A binder for this site on the IPT/TIG domain of Saccharomyces cerevisiae SPT23 faced a mixed chemical problem. The surface, mostly β-strand, set greasy and aromatic side chains beside a glutamate and an arginine, so covering the former risked burying the latter without polar partners.

The target sequence: PSIQRVIPAQGSINGGIEVTLLGSKFKQGLIIKFGENIALSSQCWNESTMVTYLPPSSKPGPVLVTIVDPSETSMRNN

The starting antibody Fv: VH: QVQLQESGPGLVKPSETLSLTCTVSGSSDNVVYYHWVRQPPGKGLEGLGVIGLLGGQYYNSALMSRVTISKDNSKSQVSLKMSSLTAADTAVYYCARRDLIENTVVWGQGTTVTVSS VL: DIQMTQSPSSLSASLGDRVTISCSASQGIGDDLNWYQQKPDGTVKLLIYYTDNLASGVPSRFSGSGSGTDYTLTISSLQPEDIATYYCQQTITYSTTFGGGTKLEIK

The predicted pose of the binder on its target:
């Protein structure tokens, strides 16, 4: 799986906003991380679209958005 | 073909609550955001707020104490409520639909609201 | 909130002219910028999304460019139907914000 776009691309460190991920090879059960923080609830719409909630962060600044498949290792830098 | 139509009262009194409805037709199951935007006479576009697919809401910080946006998926409607109206709230009010999958933004034709005693 | 500043606020140009409209953001917004056209009757249409992608049905004389904080809408050869007010909008945040608008008139 890979991420091509994050919408919106900027959010509050307080989290809790809706975020849409566009990409490929998505499936239900993938874990989404914003930096080291695991997304609050995730919904896989289809293989190209996931919708989730941004988790809170203790530090401001850009973070990597990565996908973890619990059955194997997968990584995507944003 | 997606179409949006705003409806509501054209004339309201100061201190009252404005209630507008955006009726959406032709929409498909996509990831979409709905915006309310207004334009006072002779001025530019001012975003009021947004409601997303999952019901998440965000409002213009200057107006957030007076504005509520809601969505009724069963009726294909998006609503705006704005309390404590003044003459400064006189404007054309638009709804807009941003489709994140198709990369489209469709606007309604706008509805004029005049706040006058 | 991210502030968007457009310049000029109004512009008068001749048919066939190359027209350039600028939009500046108070902080970096990546490629998350849209351009809209509002006709005199109030109808609003998307022209450009993600900085430089032409929306469906928009003539190829329109183009967009920019990065970071500075963005440009260009009309390569002005036509009579291009009389309108043009707005930029940042979309990097959920709430988005608009520029102040640029009113385009033909001499």
């Amino acid at each position: 799986p890979s991420i091509q776009r994050v919408i919106p691309a900027q959010g509050s460190i307080n989290g809790g906003i809706e975020v849409t991920l566009l990409g490929s090879k998505f499936k239900q059960g993938l874990i989404i991380k914003f930096g080291e923080n695991i997304a609050l609830s995730s919904q896989c719409w289809n293989e190209s679209t996931m919708v989730t909630y941004l988790p809170p962060s203790s530090k401001p600044g850009p973070v990597l958005v990565t996908i973890v498949d619990p059955s194997e290792t997968s990584m995507r830098n944003n | 073909q997606v179409q949006l139509q705003e409806s509501g009262p054209g004339l309201v009194k100061p201190s009252e609550t404005l209630s507008l409805t955006c009726t959406v037709s032709g929409s498909s199951d996509n990831v979409v955001y709905y915006h309310w935007v207004r334009q006072p006479p002779g001025k530019g576009l001012e975003g009021l707020g947004v409601i997303g697919l999952l019901g998440g809401q965000y409002y213009n910080s200057a107006l957030m104490s007076r504005v509520t946006i809601s969505k009724d998926n069963s009726k294909s409607q998006v609503s705006l409520k704005m309390s404590s109206l003044t003459a400064a709230d006189t404007a054309v009010y638009y709804c807009a639909r941003r489709d994140l999958i198709e990369n489209t933004v469709v606007w309604g034709q706008g509805t004029t609201v005049t706040v006058s005693s | 909130d991210i502030q968007m500043t457009q310049s000029p606020s109004s512009l008068s140009a001749s048919l066939g002219d190359r027209v350039t409209i600028s939009c500046s953001a108070s902080q970096g917004i990546g490629d998350d910028l849209n351009w809209y056209q509002q006709k005199p009757d109030g109808t609003v249409k998307l022209l450009i999304y993600y900085t430089d992608n032409l929306a469906s049905g928009v003539p190829s004389r329109f183009s967009g460019s920019g990065s970071g904080t500075d963005y440009t809408l260009t009309i390569s050869s002005l036509q009579p139907e291009d009389i309108a007010t043009y707005y930029c909008q940042q979309t990097i945040t959920y709430s988005t914000t608009f520029g102040g608008g640029t009113k385009l008139e033909i001499k």

Structures and outcomes were both computed, with every verdict on binding drawn from a modelled interface rather than an experiment. Numbering ran sequentially along each chain, not by an antibody scheme.

At the start, the heavy chain covered the target's Ile7, Glu18, Thr20, Trp45, Val51 and Tyr53, while the light chain met Arg5, the Pro8–Gln10 loop and Glu18. Each trial altered the best design so far, the template.

## Trial 1: Both CDR3 loops

Swapping heavy-chain leucine 100 to proline and light-chain tyrosine 94 to arginine left predicted affinity far lower. Leu100 had rested on the target's Ile7 and Thr20, and Tyr94 on Pro8 and Glu18. The variant could not be placed reliably, so any explanation was inference: proline may have distorted the loop, and arginine offered no ring to lay against Pro8.

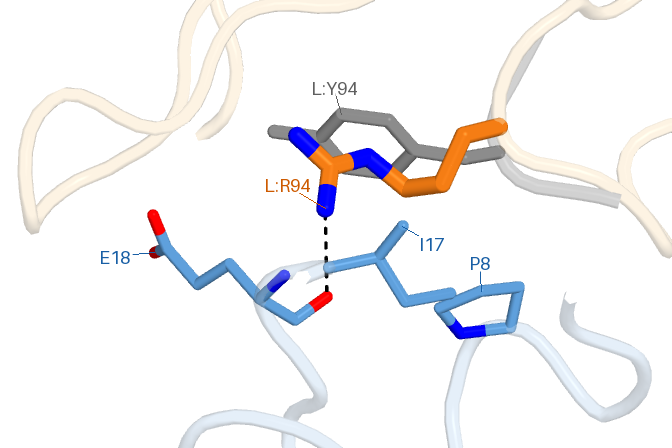
Light-chain tyrosine 94 to arginine near Pro8, Ile17 and Glu18, with the old side chain gray, the new one orange and target residues blue. The close-ups each come from a single predicted structure, whose polar contacts are dashed; some don't hold up in repeat predictions, and the text doesn't count them.

## Trial 2: Around Glu18 and Trp45

Heavy-chain aspartate 29 to arginine, glycine 52 to aspartate and leucine 53 to isoleucine, with light-chain threonine 91 to leucine, underperformed badly in silico. Leu53 had hydrogen-bonded through its backbone to the target's Glu18 and leaned on Trp45; the others only grazed the target. No dependable pose emerged, though a new carboxylate beside Glu18 was a plausible source of repulsion.

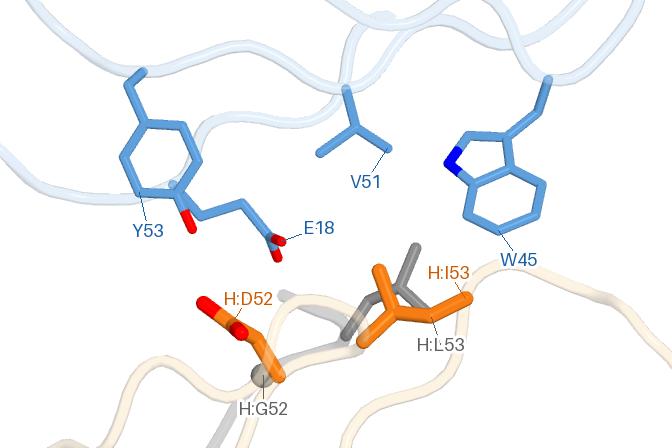
Heavy-chain leucine 53 to isoleucine and glycine 52 to aspartate, with target Glu18, Trp45, Val51 and Tyr53.

## Trial 3: Aromatics out and in

Heavy-chain tyrosine 33 and leucine 53 each went to asparagine, heavy-chain leucine 100 to phenylalanine, and light-chain threonine 93 to histidine. Predicted affinity was lower, and the binding mode uncertain. Asparagine was probably a poor substitute for Leu53 against the target's Trp45, but Leu100 on Ile7, Thr93 on Gln10 and the lightly engaged Tyr33 had changed too.

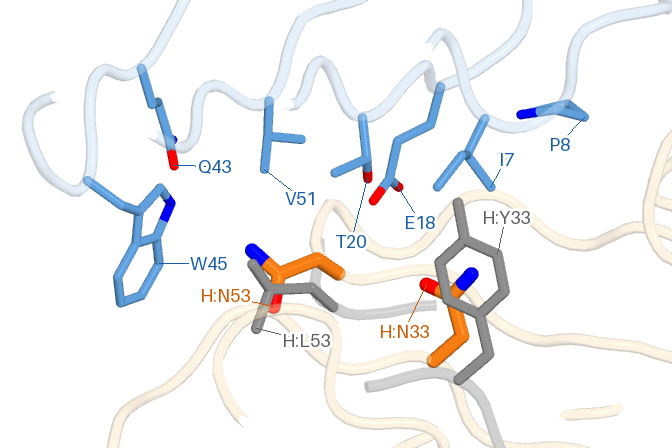
Heavy-chain leucine 53 and tyrosine 33 to asparagine, with target residues including Ile7, Glu18, Thr20 and Trp45.

## Trial 4: CDR-H1 and CDR-H2

With heavy-chain asparagine 30 to isoleucine and glycine 56 to serine, predicted affinity was far higher. Asn30 had merely brushed the target's Trp45, whereas Ile30 packed against it. Gly56 had hardly reached Glu18, whereas Ser56 lay against it and hydrogen-bonded to both Glu18 and Tyr53. Hydrocarbon for the indole and a hydroxyl for the carboxylate both made chemical sense, though their contributions were not separated.

Elsewhere, heavy-chain Leu53 reached Thr20, heavy-chain Tyr58 bonded to the Glu18 backbone, and light-chain Tyr94 met Ile17, while light-chain Asp32 lost its salt bridge to Arg5. This design became the template.

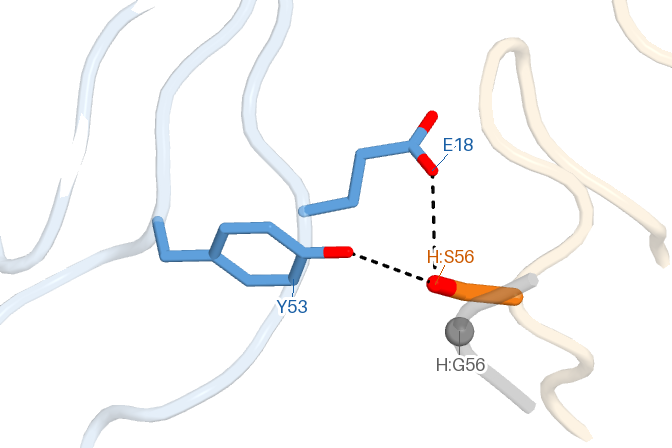
Heavy-chain glycine 56 to serine, with target Glu18 and Tyr53.

## Trial 5: Within CDR-H2

Heavy-chain leucine 54 to phenylalanine and serine 56 to asparagine made predicted affinity much lower. Leu54 had bonded to the target's Glu18 through its backbone and nestled among Trp45, Val51 and Tyr53, with Ser56 bonding alongside. The model found no convincing arrangement; perhaps this corner could not accommodate the larger side chains.

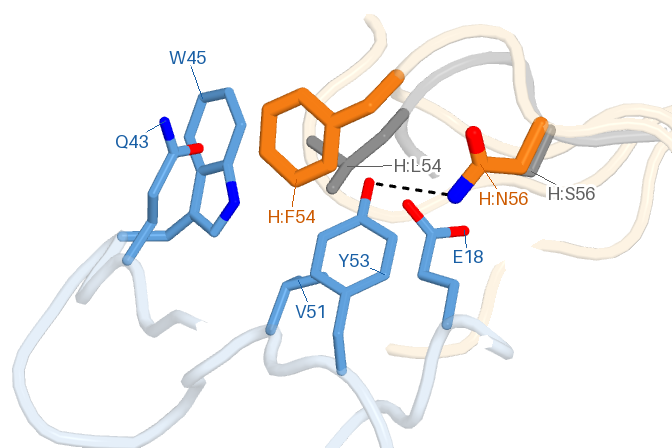
Heavy-chain leucine 54 to phenylalanine and serine 56 to asparagine, with target Glu18, Trp45, Val51 and Tyr53.

## Trial 6: A methylene and a hydroxyl

Light-chain aspartate 31 to glutamate and tyrosine 94 to phenylalanine underperformed the template in silico. Despite keeping the charge, Glu31 did not hold Asp31's salt bridge to the target's Arg5. Phe94 stayed on Pro8 and Glu18 but lost Ile17 and the hydrogen bond to the Glu18 backbone. Heavy-chain Tyr33 also let go of Thr20. Precise polar geometry seemed to matter.

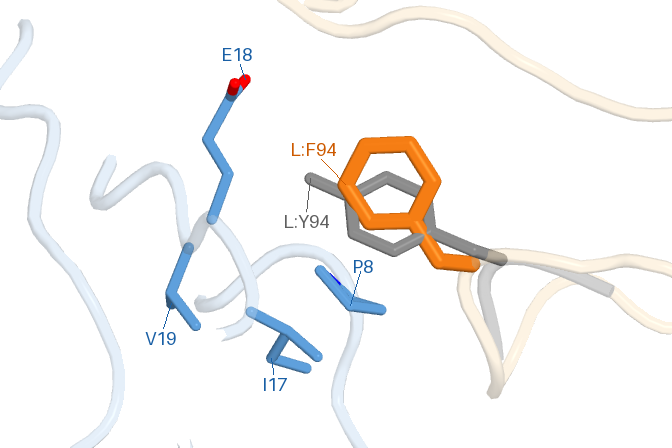
Light-chain tyrosine 94 to phenylalanine, with target Pro8, Ile17, Glu18 and Val19.

## Trial 7: Heavy-chain hydroxyls

After heavy-chain tyrosine 33 to phenylalanine and serine 56 to proline, predicted affinity was far lower. In the template, Tyr33 packed on the target's Ile7 and hydrogen-bonded to its backbone and to Thr20, while Ser56 bonded to Glu18 and Tyr53. Neither replacement had a hydroxyl, which may explain why no trustworthy pose was found.

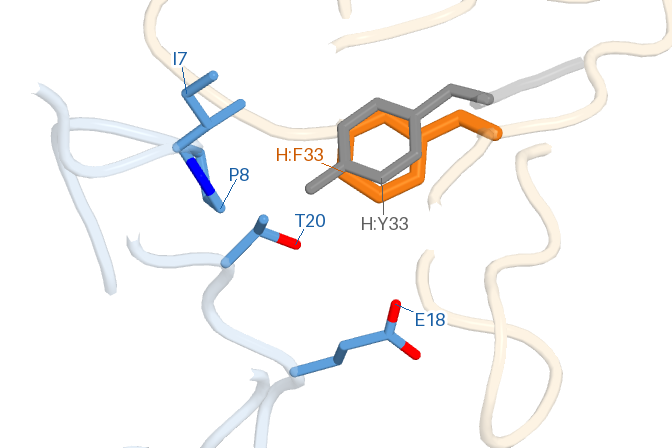
Heavy-chain tyrosine 33 to phenylalanine, with target Ile7, Pro8, Glu18 and Thr20.

## Trial 8: Along the target's loop

Light-chain aspartate 32 to glycine, paired with threonine 93 to methionine, underperformed in silico. Gly32 gave up Asp32's faint contact with the target's Arg5 and Ala9. Met93 lay against Gln10 as threonine had, but light-chain Gln27 lost its hydrogen bond there, suggesting that the longer side chain disturbed its neighbour.

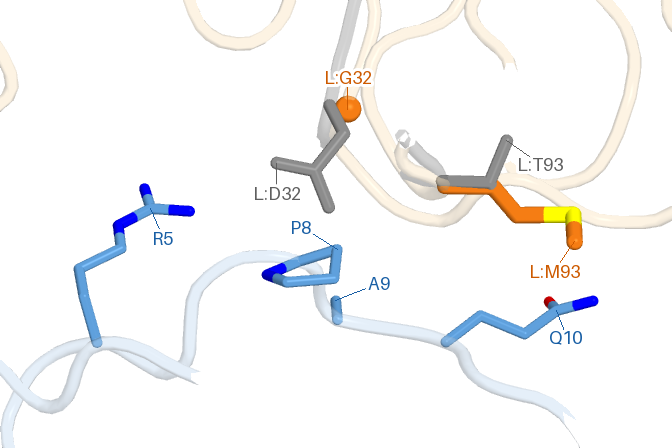
Light-chain threonine 93 to methionine and aspartate 32 to glycine, with target Arg5, Pro8, Ala9 and Gln10.

## Trial 9: Light-chain hydroxyls

Predicted affinity was lower with light-chain tyrosine 50 to phenylalanine and threonine 93 to isoleucine. Both kept their packing, on the target's Arg5 and Gln10 respectively. Heavy-chain Ser56 lost its bond to Tyr53 some way off, but the contacts offered no clear explanation.

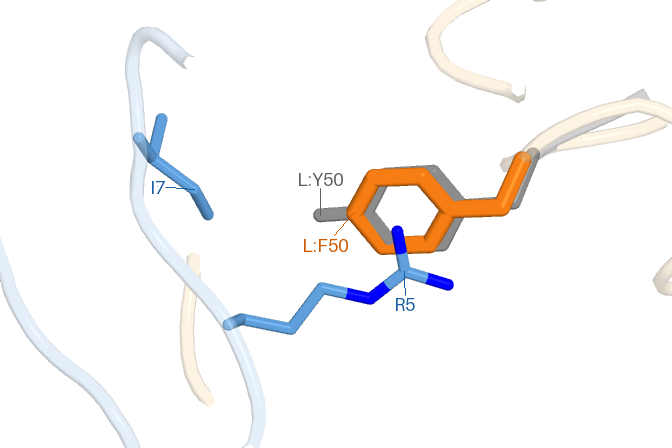
Light-chain tyrosine 50 to phenylalanine, with target Arg5 and Ile7.

## Trial 10: CDR-H2 and CDR-L3

Heavy-chain leucine 54 to valine, glycine 55 to phenylalanine and tyrosine 58 to phenylalanine, plus light-chain isoleucine 92 to valine, underperformed by a wide margin in silico. The shorter Val54 kept the target's Glu18 and Val51 but no longer reached Trp45 or Tyr53. Phe58 kept Ile17 but lost Glu18, Phe55 added little, and Val92 preserved the contacts with Ala9 and Gln10.

Arg5 lost light-chain Asp31 and Tyr50, and found heavy-chain Arg98, a like charge, close by. New heavy-chain contacts, Asn103 to Arg5 and Ile101 to Leu22, evidently did not compensate.

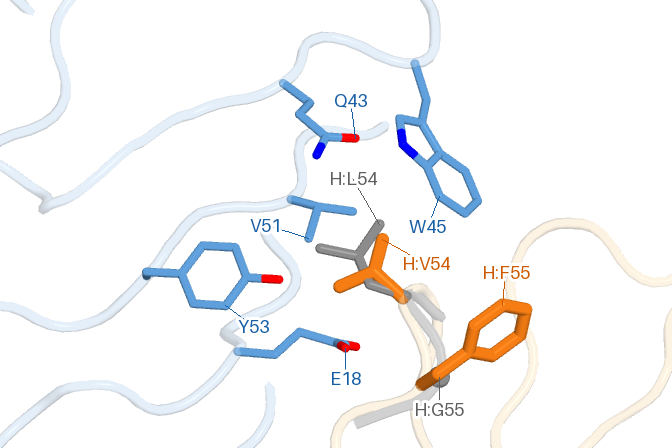
Heavy-chain leucine 54 to valine and glycine 55 to phenylalanine, with target Glu18, Trp45, Val51 and Tyr53.

## Trial 11: Aspartates and tyrosines

Heavy-chain valine 31 and leucine 53 both went to aspartate, with light-chain tyrosine 50 to leucine and tyrosine 94 to histidine. Predicted affinity was much lower, and the pose unresolved. Val31 and Leu53 had covered the target's Trp45 and its neighbours, where buried carboxylates would probably be costly. The tyrosines that had met Arg5 and the Glu18 backbone were gone as well.

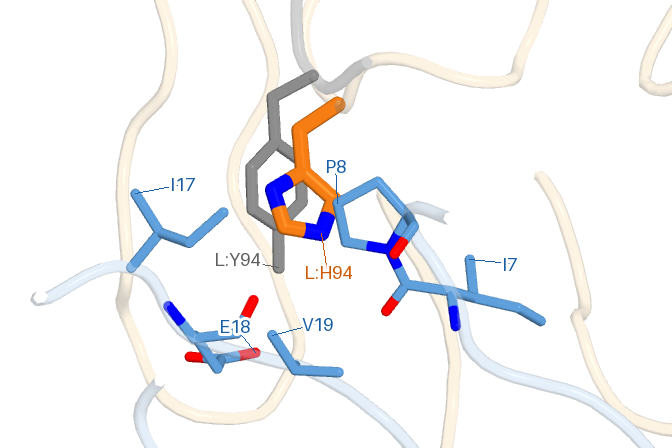
Light-chain tyrosine 94 to histidine, laid onto the earlier design's pose, with target Pro8, Ile17 and Glu18.

## Trial 12: Resizing aromatic positions

A variant with heavy-chain tyrosine 33 to asparagine, glycine 55 to aspartate and tyrosine 58 to asparagine, and light-chain tyrosine 50 to tryptophan, underperformed in silico. The asparagines seemed too short: Asn33 lost the target's Ile7 and Thr20, and Asn58 lost Glu18 and only skimmed Ile17. Asp55 remained marginal, and Trp50 still covered Arg5. Heavy-chain Leu53 slipped off Thr20, and light-chain Tyr94 lost Ile17 and its Glu18 backbone bond.

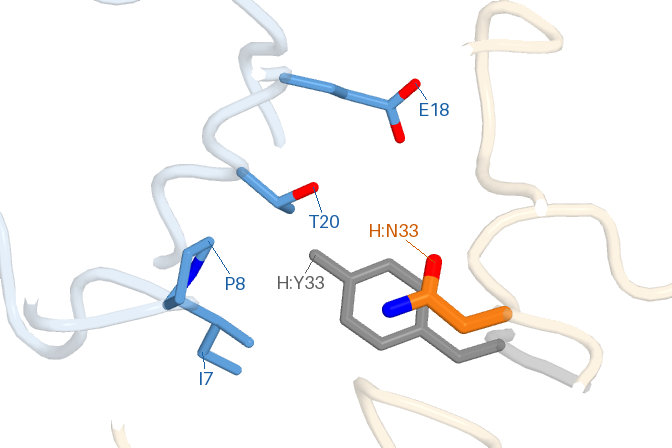
Heavy-chain tyrosine 33 to asparagine, with target Ile7, Pro8, Glu18 and Thr20.

## Trial 13: The interface margins

Heavy-chain glycine 52 to threonine, glutamine 57 to lysine and isoleucine 101 to leucine, with light-chain aspartate 32 to asparagine, outperformed the template in silico. Thr52 hydrogen-bonded to the target's Glu18, which glycine had only grazed. Lys57 made no lasting contact, while Leu101 stayed peripheral near Leu22, Ser48 and Thr49, as did Asn32 near Arg5 and Ala9.

The new hydroxyl was the likeliest cause, though it was not tested alone. Heavy-chain Ser56 lost its bond to Tyr53, which thus appeared dispensable. All four swaps entered the template.

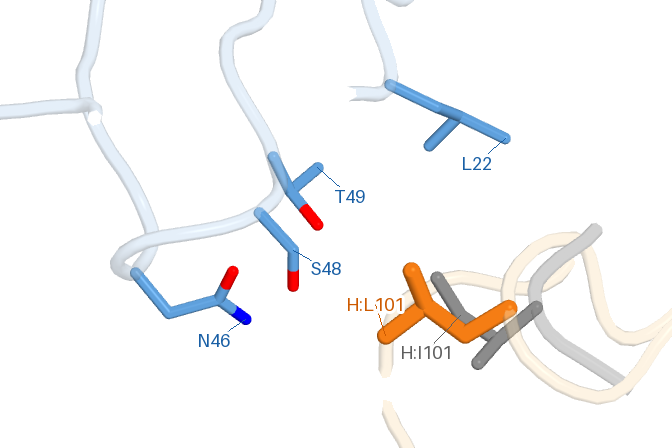
Heavy-chain isoleucine 101 to leucine, with target Leu22, Asn46, Ser48 and Thr49.

## Trial 14: Across both chains

Heavy-chain tyrosine 58 to phenylalanine came with light-chain tyrosine 50 to proline, isoleucine 92 to valine and threonine 93 to leucine. Predicted affinity was far lower, with no credible pose. The swaps removed the hydroxyl that probably bonded to the target's Glu18 backbone and the ring over Arg5, and altered the packing residues at Ala9 and Gln10, so no single cause stood out.

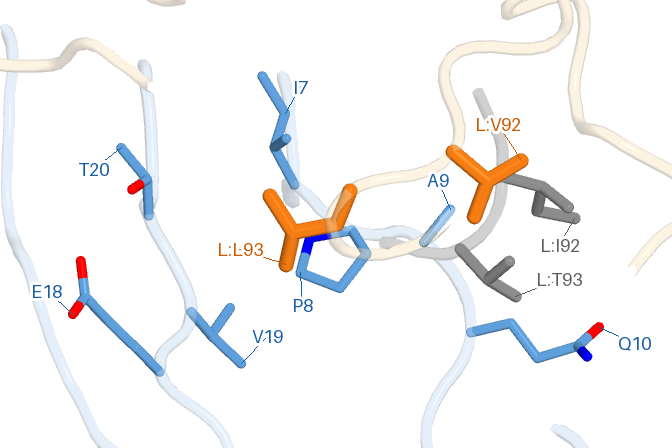
Light-chain isoleucine 92 to valine and threonine 93 to leucine, laid onto the earlier design's pose, with target residues including Pro8, Ala9 and Gln10.

## Trial 15: Smaller light-chain residues

Light-chain aspartate 52 to serine and threonine 93 to alanine underperformed in silico. Position 52 stayed clear of the target either way. Ala93 only brushed Pro8 and Gln10, where threonine had packed on Gln10, and heavy-chain Leu53 lost Val51. Alanine was perhaps too small, although the bulkier replacements had not helped in their combinations either.

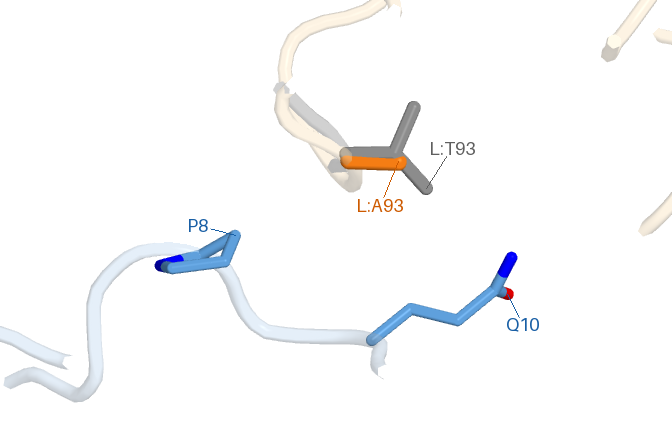
Light-chain threonine 93 to alanine, with target Pro8 and Gln10.

## Trial 16: CDR-L2 and CDR-L3

Combining light-chain aspartate 52 to serine with serine 95 to proline gave lower predicted affinity. Neither position steadily touched the target, before or after. Light-chain Thr93 gained a bond to the Gln10 backbone, but Tyr94 lost its hold on Ile17 and Glu18. Proline may have reshaped the loop, though a cost from Ser52, shared with the preceding trial, could not be excluded.

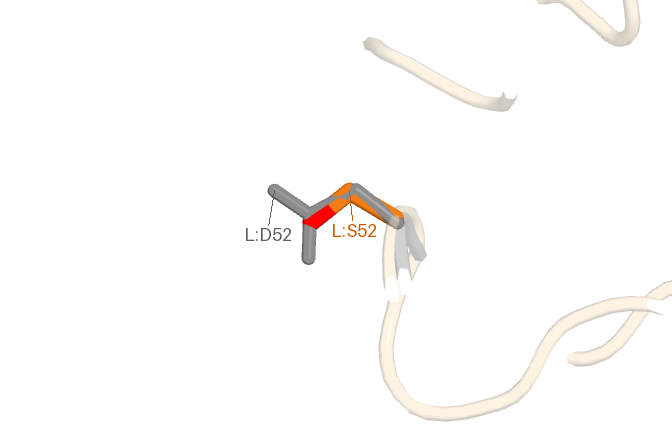
Light-chain aspartate 52 to serine, with no target residue close enough to be drawn.

## Trial 17: Phenylalanines and an alanine

Heavy-chain leucine 53 and tyrosine 58 and light-chain tyrosine 50 all went to phenylalanine, and heavy-chain leucine 100 to alanine. The variant greatly underperformed in silico and could not be positioned with confidence. Leu53 had fitted against the target's Thr20, Trp45 and Val51, and Leu100 against Ile7, Thr20 and Leu22. Changing their shapes plausibly spoiled that fit, while Phe58 lacked a hydroxyl for the Glu18 backbone; Tyr50 had lain on Arg5.

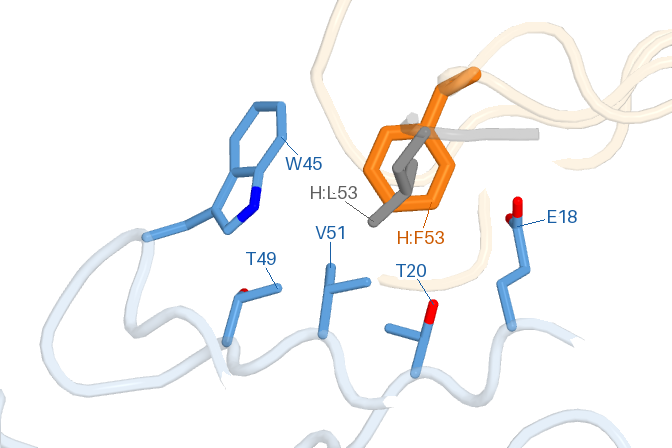
Heavy-chain leucine 53 to phenylalanine, with target Glu18, Thr20, Trp45, Thr49 and Val51.

## What the target asked for

The best design came from trial 13 and retained the swaps of trial 4. Its predicted affinity was far higher than the starting antibody's, although the modelled interface was only moderately confident.

Its sequence: VH: QVQLQESGPGLVKPSETLSLTCTVSGSSDIVVYYHWVRQPPGKGLEGLGVITLLGSKYYNSALMSRVTISKDNSKSQVSLKMSSLTAADTAVYYCARRDLLENTVVWGQGTTVTVSS VL: DIQMTQSPSSLSASLGDRVTISCSASQGIGDNLNWYQQKPDGTVKLLIYYTDNLASGVPSRFSGSGSGTDYTLTISSLQPEDIATYYCQQTITYSTTFGGGTKLEIK

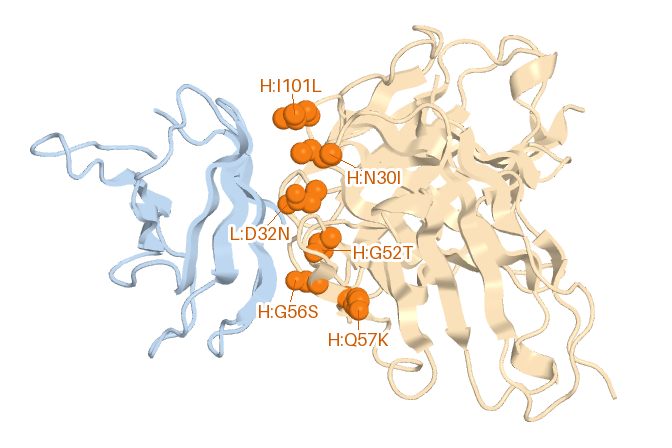
The whole final complex, with the target pale blue, the binder pale orange and side chains that differ from the start as orange spheres.

Because swaps always came in groups, preferences at single positions remained inferences. Above all, the predictions favored neutral hydrogen-bond donors around the target's Glu18: heavy-chain Thr52 and Ser56, the backbone of heavy-chain Leu53 and Leu54, and heavy-chain Tyr58 and light-chain Tyr94 reaching the glutamate's backbone.

They favored aliphatic cover on the nonpolar surface, with heavy-chain Ile30, Leu53 and Leu54 over Trp45 and its neighbours, Val31 on Thr49, and Leu100 across Ile7, Thr20 and Leu22. Heavy-chain Tyr33 supplied a ring for Ile7 and a hydroxyl for Thr20. On the light chain, Asp31 and Tyr50 suited Arg5, while Ile92, Thr93 and Gln27 held the Ala9–Gln10 loop.

The predictions went against designs that placed carboxylates near Glu18 or Trp45, reshaped the contacting leucines, stripped hydroxyls from the tyrosines, or put proline into the binding loops.